Target, LYR motif-containing protein 2 from Petrosaviidae (possibly one domain of it): MVRYLDLQGFIVRARVLKLYRQALRTARRAPTHARDELRQTMRQEIEKNRYCDDKQKIRFLISEGLQRLKGLDEMLDMTGHS

Starting antibody Fv: VH: QVQLVQSGAEVKKPGSSVKVSCKASGGSISSSAISWVRQAPGQGLEWMGWINPKRGKLNYAQKFQGRVIITADESSNTAYMELNSLKSEDTAVYYCAKGLLYDAEDGGKRRSEITTIWGQGTMVTVSS VL: DIVLTQTPLSLPVSLGDQASISCRSSQSVKSLFGITLFHWYLQKPGQSPKLLIYKVSNRASGVPDRFSGSGSGTDFTLKISRVEAEDLGVYFCSQFPGSTDWTFGAGTKLELK

Modelled complex:
Amino acid sequence: MVRYLDLQGFIVRARVLKLYRQALRTARRAPTHARDELRQTMRQEIEKNRYCDDKQKIRFLISEGLQRLKGLDEMLDMTGHS
Amino acid sequence: QVQLVQSGAEVKKPGSSVKVSCKASGGSISSSAISWVRQAPGQGLEWMGWINPKRGKLNYAQKFQGRVIITADESSNTAYMELNSLKSEDTAVYYCAKGLLYDAEDGGKRRSEITTIWGQGTMVTVSS
Amino acid sequence: DIVLTQTPLSLPVSLGDQASISCRSSQSVKSLFGITLFHWYLQKPGQSPKLLIYKVSNRASGVPDRFSGSGSGTDFTLKISRVEAEDLGVYFCSQFPGSTDWTFGAGTKLELK
Repeated sequence: MVRYLDLQGFIVRARVLKLYRQALRTARRAPTHARDELRQTMRQEIEKNRYCDDKQKIRFLISEGLQRLKGLDEMLDMTGHS
Repeated sequence: QVQLVQSGAEVKKPGSSVKVSCKASGGSISSSAISWVRQAPGQGLEWMGWINPKRGKLNYAQKFQGRVIITADESSNTAYMELNSLKSEDTAVYYCAKGLLYDAEDGGKRRSEITTIWGQGTMVTVSS
Repeated sequence: DIVLTQTPLSLPVSLGDQASISCRSSQSVKSLFGITLFHWYLQKPGQSPKLLIYKVSNRASGVPDRFSGSGSGTDFTLKISRVEAEDLGVYFCSQFPGSTDWTFGAGTKLELK
């Protein structure tokens, strides 16, 4: 299936991929099982929204995802692996 | 097991400062962030801030910004909380706490688990 | 900032009763990729708080199955199916929303009638 993207659609898609890569890097800080659970949830979130073409909604979802990623990073700072 | 042992009770005058210590044993002070939480007599719990020495991160609750200094010394395995410009409202038990996220096994099945380790508390009394 | 409002503040019971404690958040407690940092603590007189329930509904190690936690969004509940003497004390809800502040409810004192 071919999806047609204008310039704004291409920029938004690139931002989603950047966010996803950052989320995977952050998840690597977790212990192995918690890491697998986090990655599975991250993948599910991407799949749930993969056909969304509302650019304003996608921008909102990116902003929300960045807030959640900051929160995950802080949670990992507050907890450690023993 | 990680244990947190705090310094002893203190009596202070208004306007002075207090520095409470929190020493870890059975594990490293830097394995995760160390939070400070206080509890006024008969009252609830109030978070003050945390430090993560390993990550070089520090965060203060807005209420205490400018009055609290949280530090850690990895060589002595000890965290410190200093509260300045004491008022009678600062009379409380001060706790240090550490959170841990880890993998656990239960009957061969892996799961993630969270736990929290608390120090015994340090009573600070501010009286004129 | 998030405010956690516990009800009731005092809960008198007889041993063997069911007890229910509510905690309401001023803002939705969001999941961090499937991890909801909403917890319950029990504090007995003269002791530090002890973790009772983590991530909304998971019992900490050594916590009996008569304790259960539930909820989502803004509304969370702790239930004790049959209260025993060792359950008496003050219960606190807490949340860590992925911002800087660790927030606690004011507490619910579980006490004998």

The site is mostly helical, covering target residues between Arg29 and Met42 and between Glu64 and Ser82. Binder residues are marked VH or VL and numbered sequentially along each chain; unmarked residues are the target's. All structures and binding effects here are model predictions, and experiments might show otherwise. Each trial is compared with the reference, the best design so far.

## Trial 1

VH S35F replaces a serine that grazes Met78. VL F33L replaces a ring lying against Thr41, Met42, Arg68, Leu69 and Leu72. Upon these mutations, the complex is predicted to form less readily. No reliable pose emerges. Leucine may underfill the ring's broad patch, or the new VH phenylalanine may crowd its surroundings.

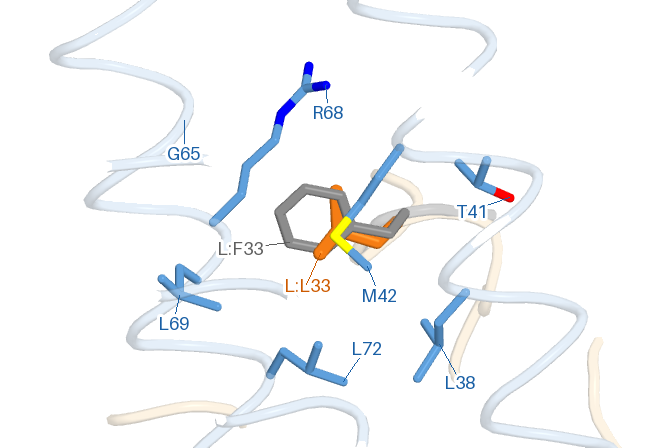
VL F33L near Thr41, Met42, Leu69 and Leu72, with the old side chain gray, the new one orange and target residues blue. The close-ups each come from a single predicted structure, whose polar contacts are dashed; some don't hold up in repeat predictions, and the text doesn't count them.

## Trial 2

The mutations are VH Y102F, D103E and S112L, and VL T100D. VH Asp103 hydrogen-bonds to the backbone of Thr32 and His33, and VH Ser112 to Glu37. VH Tyr102 only brushes Pro31, and VL Thr100 brushes Glu74. The set renders the modelled binder less sticky toward the target. Its placement is uncertain, but glutamate may overreach the backbone, and leucine has no hydroxyl for Glu37.

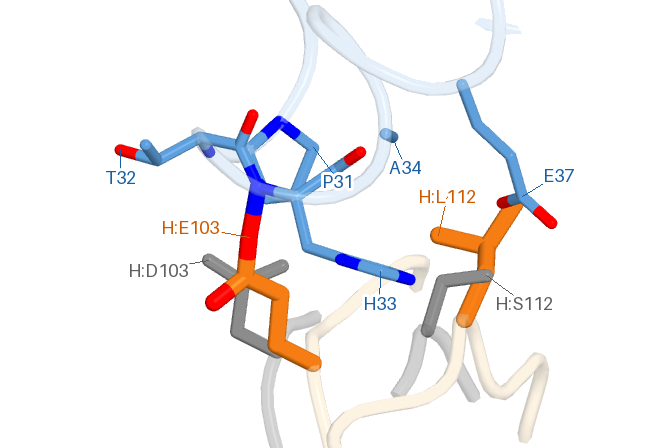
VH D103E and S112L beside Thr32, His33 and Glu37.

## Trial 3

VL L32I and I35V alter residues resting on Arg68 and Gly71, and on Leu38, respectively. The predicted interface is plausibly less stable, with no dependable pose. Both residues remain hydrophobic, so branching or reach may matter here.

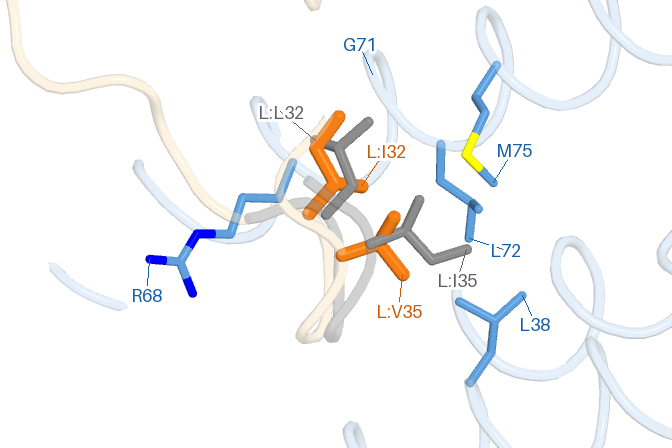
VL L32I and I35V near Leu38, Arg68 and Gly71.

## Trial 4

VH N52K replaces a hydrogen-bond partner of the Asp77 backbone. VL F33D changes the ring on Met42, Leu69 and Leu72, and VL F96K the ring on Met78. Together they may render the binder far less potent at binding than the reference. The model cannot place it confidently. Putting charges against two nonpolar patches is probably costly, since burial strips them of water.

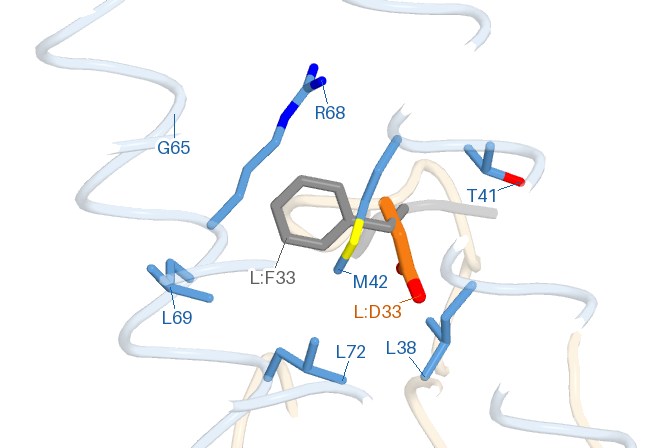
VL F33D, overlaid on the reference pose, near Met42, Leu69 and Leu72.

## Trial 5

VH L101Y enlarges a residue touching Pro31, Met75 and Thr79, while VL T100S trims one that skims Glu74. Think of the pair as a predicted upgrade to binding; it becomes the reference. The tyrosine keeps those contacts, adds Ala34 and Leu76, and forms a backbone hydrogen bond with Gly80. The serine makes no lasting contact, and VL Phe33 loses a backbone bond to Thr41. Wider coverage by the ring may explain the gain, though neither mutation is tested alone.

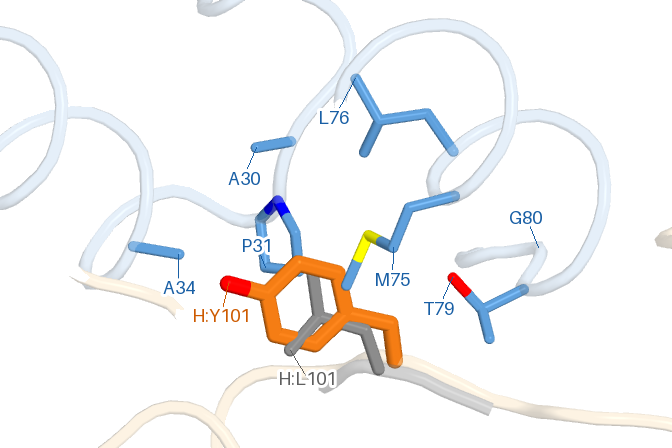
VH L101Y among Pro31, Ala34, Met75, Leu76 and Thr79.

## Trial 6

VH S32Q changes a residue against Thr79, VH D103H the backbone partner of Thr32 and His33, and VL G98N a glycine close to Gly71 and Glu74. With these, the binder is expected to bind much less tightly. No pose is trustworthy. Histidine may fail to reproduce aspartate's hydrogen bonds, and the other two positions may lack room.

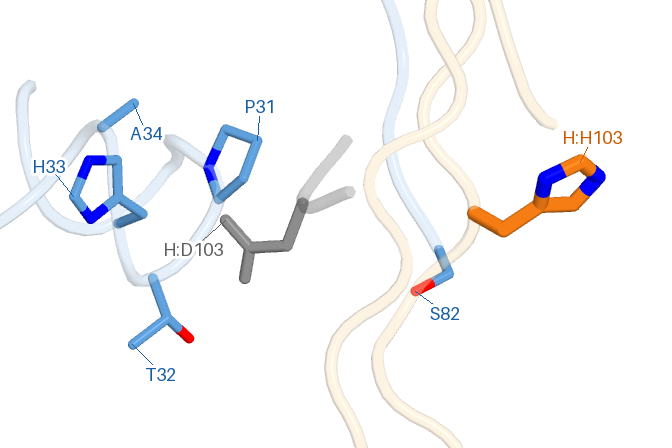
VH D103H, overlaid on the reference pose, near Pro31, Thr32 and His33.

## Trial 7

VL F33H and F96I replace the rings on the Met42, Leu69 and Leu72 patch and on Met78. Upon this change, the modelled complex forms far less readily and has no settled pose. Histidine is smaller and more polar, and isoleucine lacks a flat face, so both may suit these methionine-bearing surfaces poorly.

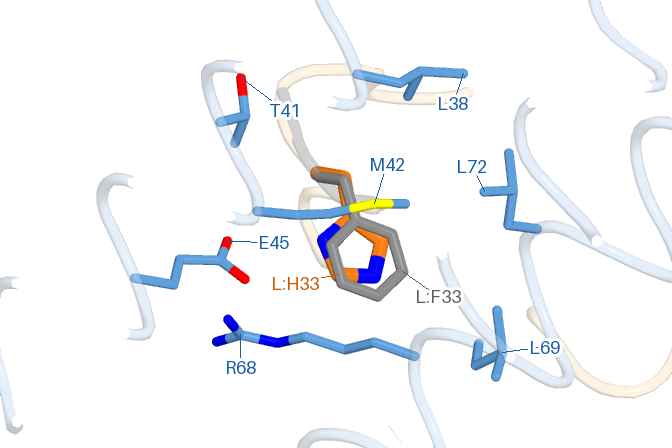
VL F33H near Met42, Leu69 and Leu72.

## Trial 8

The mutations are VH G99M, Y101L and Y102E, and VL L37M. VH Gly99 and Tyr101 both bond to the Gly80 backbone, the tyrosine also spanning Pro31 to Thr79. VH Tyr102 grazes Pro31, and VL Leu37 touches Met75. The four render the binder stickier in the prediction and are carried forward.

VH Met99 now packs against Thr79. The restored VH Leu101 covers Pro31, Met75 and Thr79, and its backbone bonds to His81. VH Glu102 and VL Met37 keep their predecessors' contacts. The backbone bond of VH Ala33 shifts from Asp77 to Met78, and VL Phe33 regains its bond to Thr41. The added methionine packing may help, and tyrosine at VH 101 appears dispensable in this setting.

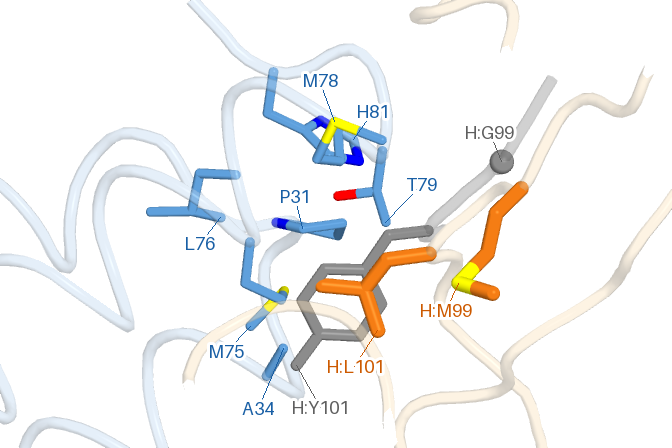
VH Y101L and G99M near Pro31, Met75, Thr79 and His81.

## Trial 9

VH S35H and M99R change residues beside Met78 and on Thr79. VL F33Y adds a hydroxyl to the ring on Met42, Leu69 and Leu72, and VL I35V shortens a contact with Leu38 and Met75. The computed interface is plausibly much less stable. Without a reliable pose the cause is unclear, though three mutations bring polar groups toward largely nonpolar contacts.

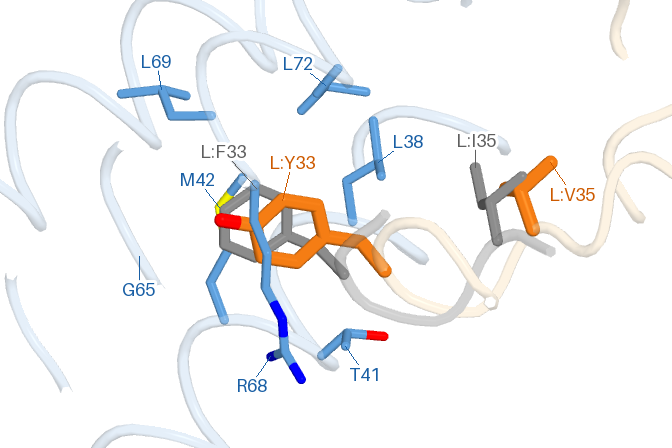
VL F33Y and I35V near Leu38, Met42, Leu69 and Leu72.

## Trial 10

VH S32F and A33L enlarge small residues on Thr79 and Met78; the alanine also bonds to the Met78 backbone. Relative to the reference, they are predicted to make the binder far less potent at binding. No clear pose results. The bulk may prevent the close approach that a bond between backbones requires.

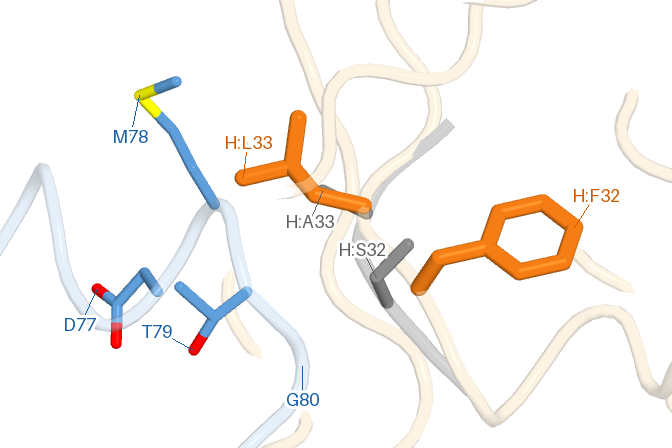
VH A33L and S32F beside Asp77, Met78 and Thr79.

## Trial 11

VH R111Y replaces an arginine at the fringe of His33 and Glu37, and VH T116V a threonine with no persistent contact. Think of these as roughly neutral for predicted binding; the reference stays. The tyrosine only grazes His33 and the valine stays clear of the target, which probably explains the indifference.

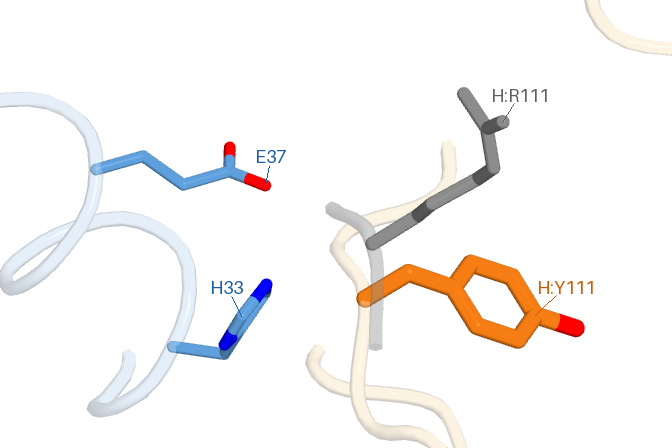
VH R111Y near His33 and Glu37.

## Trial 12

VH R111Y, beside His33 and Glu37, now comes with VL S99G and D101A. The serine skims Glu74, and the aspartate has no steady partner. With these, the binder is expected to bind more tightly, and all three enter the reference.

The tyrosine remains peripheral, and neither new VL residue holds a contact. Elsewhere, VL Phe96 gains Glu74, VH Arg55 packs against Arg29, and VH Trp50 trades Met78 for Asp77. Direct contacts do not explain the gain. Trial 11 points tentatively to the VL pair, which may relax the loop or ease repulsion from the acidic Glu74 region.

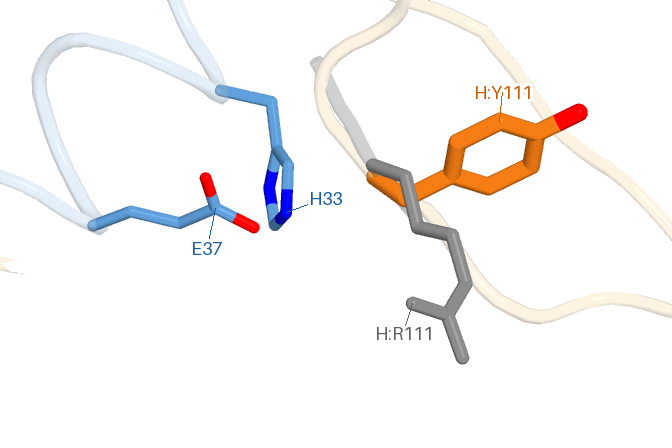
VH R111Y beside His33 and Glu37.

## Trial 13

VH L101S replaces the leucine now on Pro31, Ala34, Met75 and Thr79. VH S112R replaces the serine touching Ala34 and bonding to Glu37. Upon these mutations, the complex is predicted to form much less readily. The new serine hydrogen-bonds to His81 and the Thr79 backbone but gives up Pro31, Ala34 and Met75. The arginine lies on Pro31 and forms no salt bridge with Glu37. The new polar bonds apparently cannot repay the lost packing and Glu37 bond.

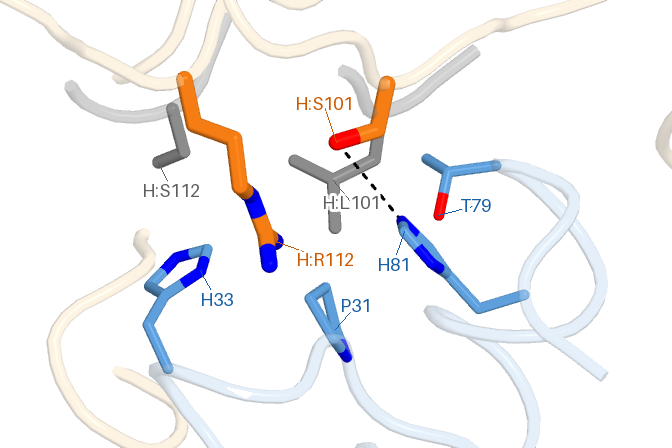
VH L101S and S112R near Pro31, His33, Thr79 and His81, with the reference overlaid on the new pose.

## Trial 14

VH A33V and S112R alter the partners of Met78 and Glu37, and VL F33T replaces the ring on Met42, Leu69 and Leu72. They render the modelled binder far less sticky, with no convincing pose. Threonine probably covers too little of the patch, although both VH positions have also been enlarged in earlier losing variants.

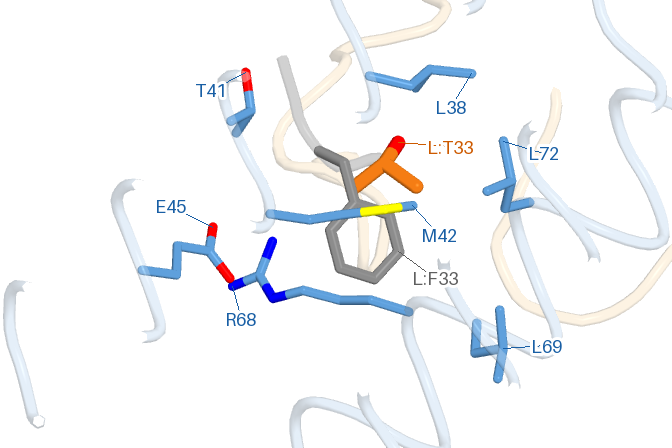
VL F33T, overlaid on the reference pose, near Met42, Leu69 and Leu72.

## Trial 15

VL L32S, I35F and S100G replace a leucine on Gly71 and Met75, an isoleucine on Leu38 and Met75, and a serine now hydrogen-bonded to Lys70 and Glu74. The predicted interface is plausibly less stable. The phenylalanine adds Ala34 and Glu37, the new serine touches Leu72 instead of the leucine's partners, and glycine loses both bonds. Those losses may outweigh the ring's extra reach.

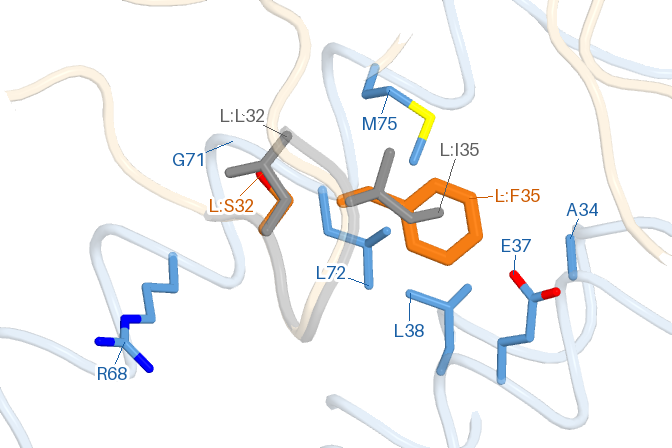
VL L32S and I35F near Leu38, Gly71, Leu72 and Met75.

## The resulting design

The best design comes from trial 12: VH: QVQLVQSGAEVKKPGSSVKVSCKASGGSISSSAISWVRQAPGQGLEWMGWINPKRGKLNYAQKFQGRVIITADESSNTAYMELNSLKSEDTAVYYCAKMLLEDAEDGGKRYSEITTIWGQGTMVTVSS VL: DIVLTQTPLSLPVSLGDQASISCRSSQSVKSLFGITMFHWYLQKPGQSPKLLIYKVSNRASGVPDRFSGSGSGTDFTLKISRVEAEDLGVYFCSQFPGGSAWTFGAGTKLELK

It carries VH G99M, Y102E and R111Y, and VL L37M, S99G, T100S and D101A. Its interface is modelled with confidence, and it is predicted to bind far better than the start.

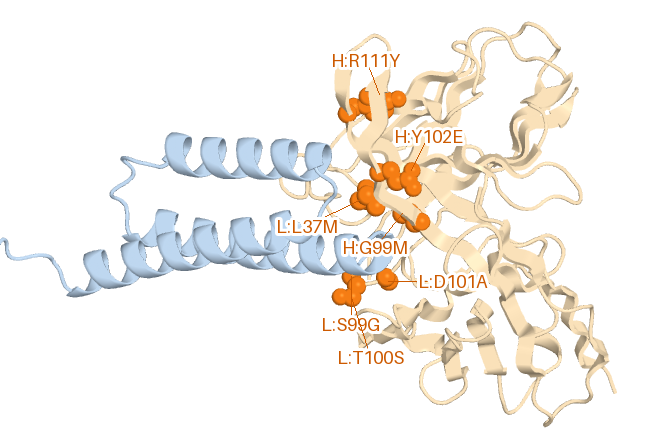
The final complex, with the target pale blue, the binder pale orange and side chains that differ from the start as orange spheres.

## What the target wants

Since mutations always come in groups, preferences at single positions are inferences. The predictions favor hydrophobic coverage: phenylalanine at VL 33 on Met42, Leu69 and Leu72, phenylalanine at VL 96 on Met75 and Met78, and leucine or tyrosine at VH 101 between Pro31 and Met75. VL Leu32, Ile35 and Met37, with VH Met99, extend that packing.

Around it, they favor short polar side chains: VH Asp103 on the backbone of Thr32 to Ala34, VH Ser112 on Glu37, VH Asn52 on the Asp77 backbone, and VL Ser100 on Lys70 and Glu74. Salt bridges persist from VH Arg55 and Lys57 to Asp77, and from VL Lys30 to Glu64.

The predictions argue against bulk at VH 32, 33 and 112, and against charged or polar replacements at the hydrophobic contacts. Every variant that replaces VL Phe33 fares worse, even with leucine or tyrosine, whereas peripheral positions such as VH 102 and 111 leave room for change.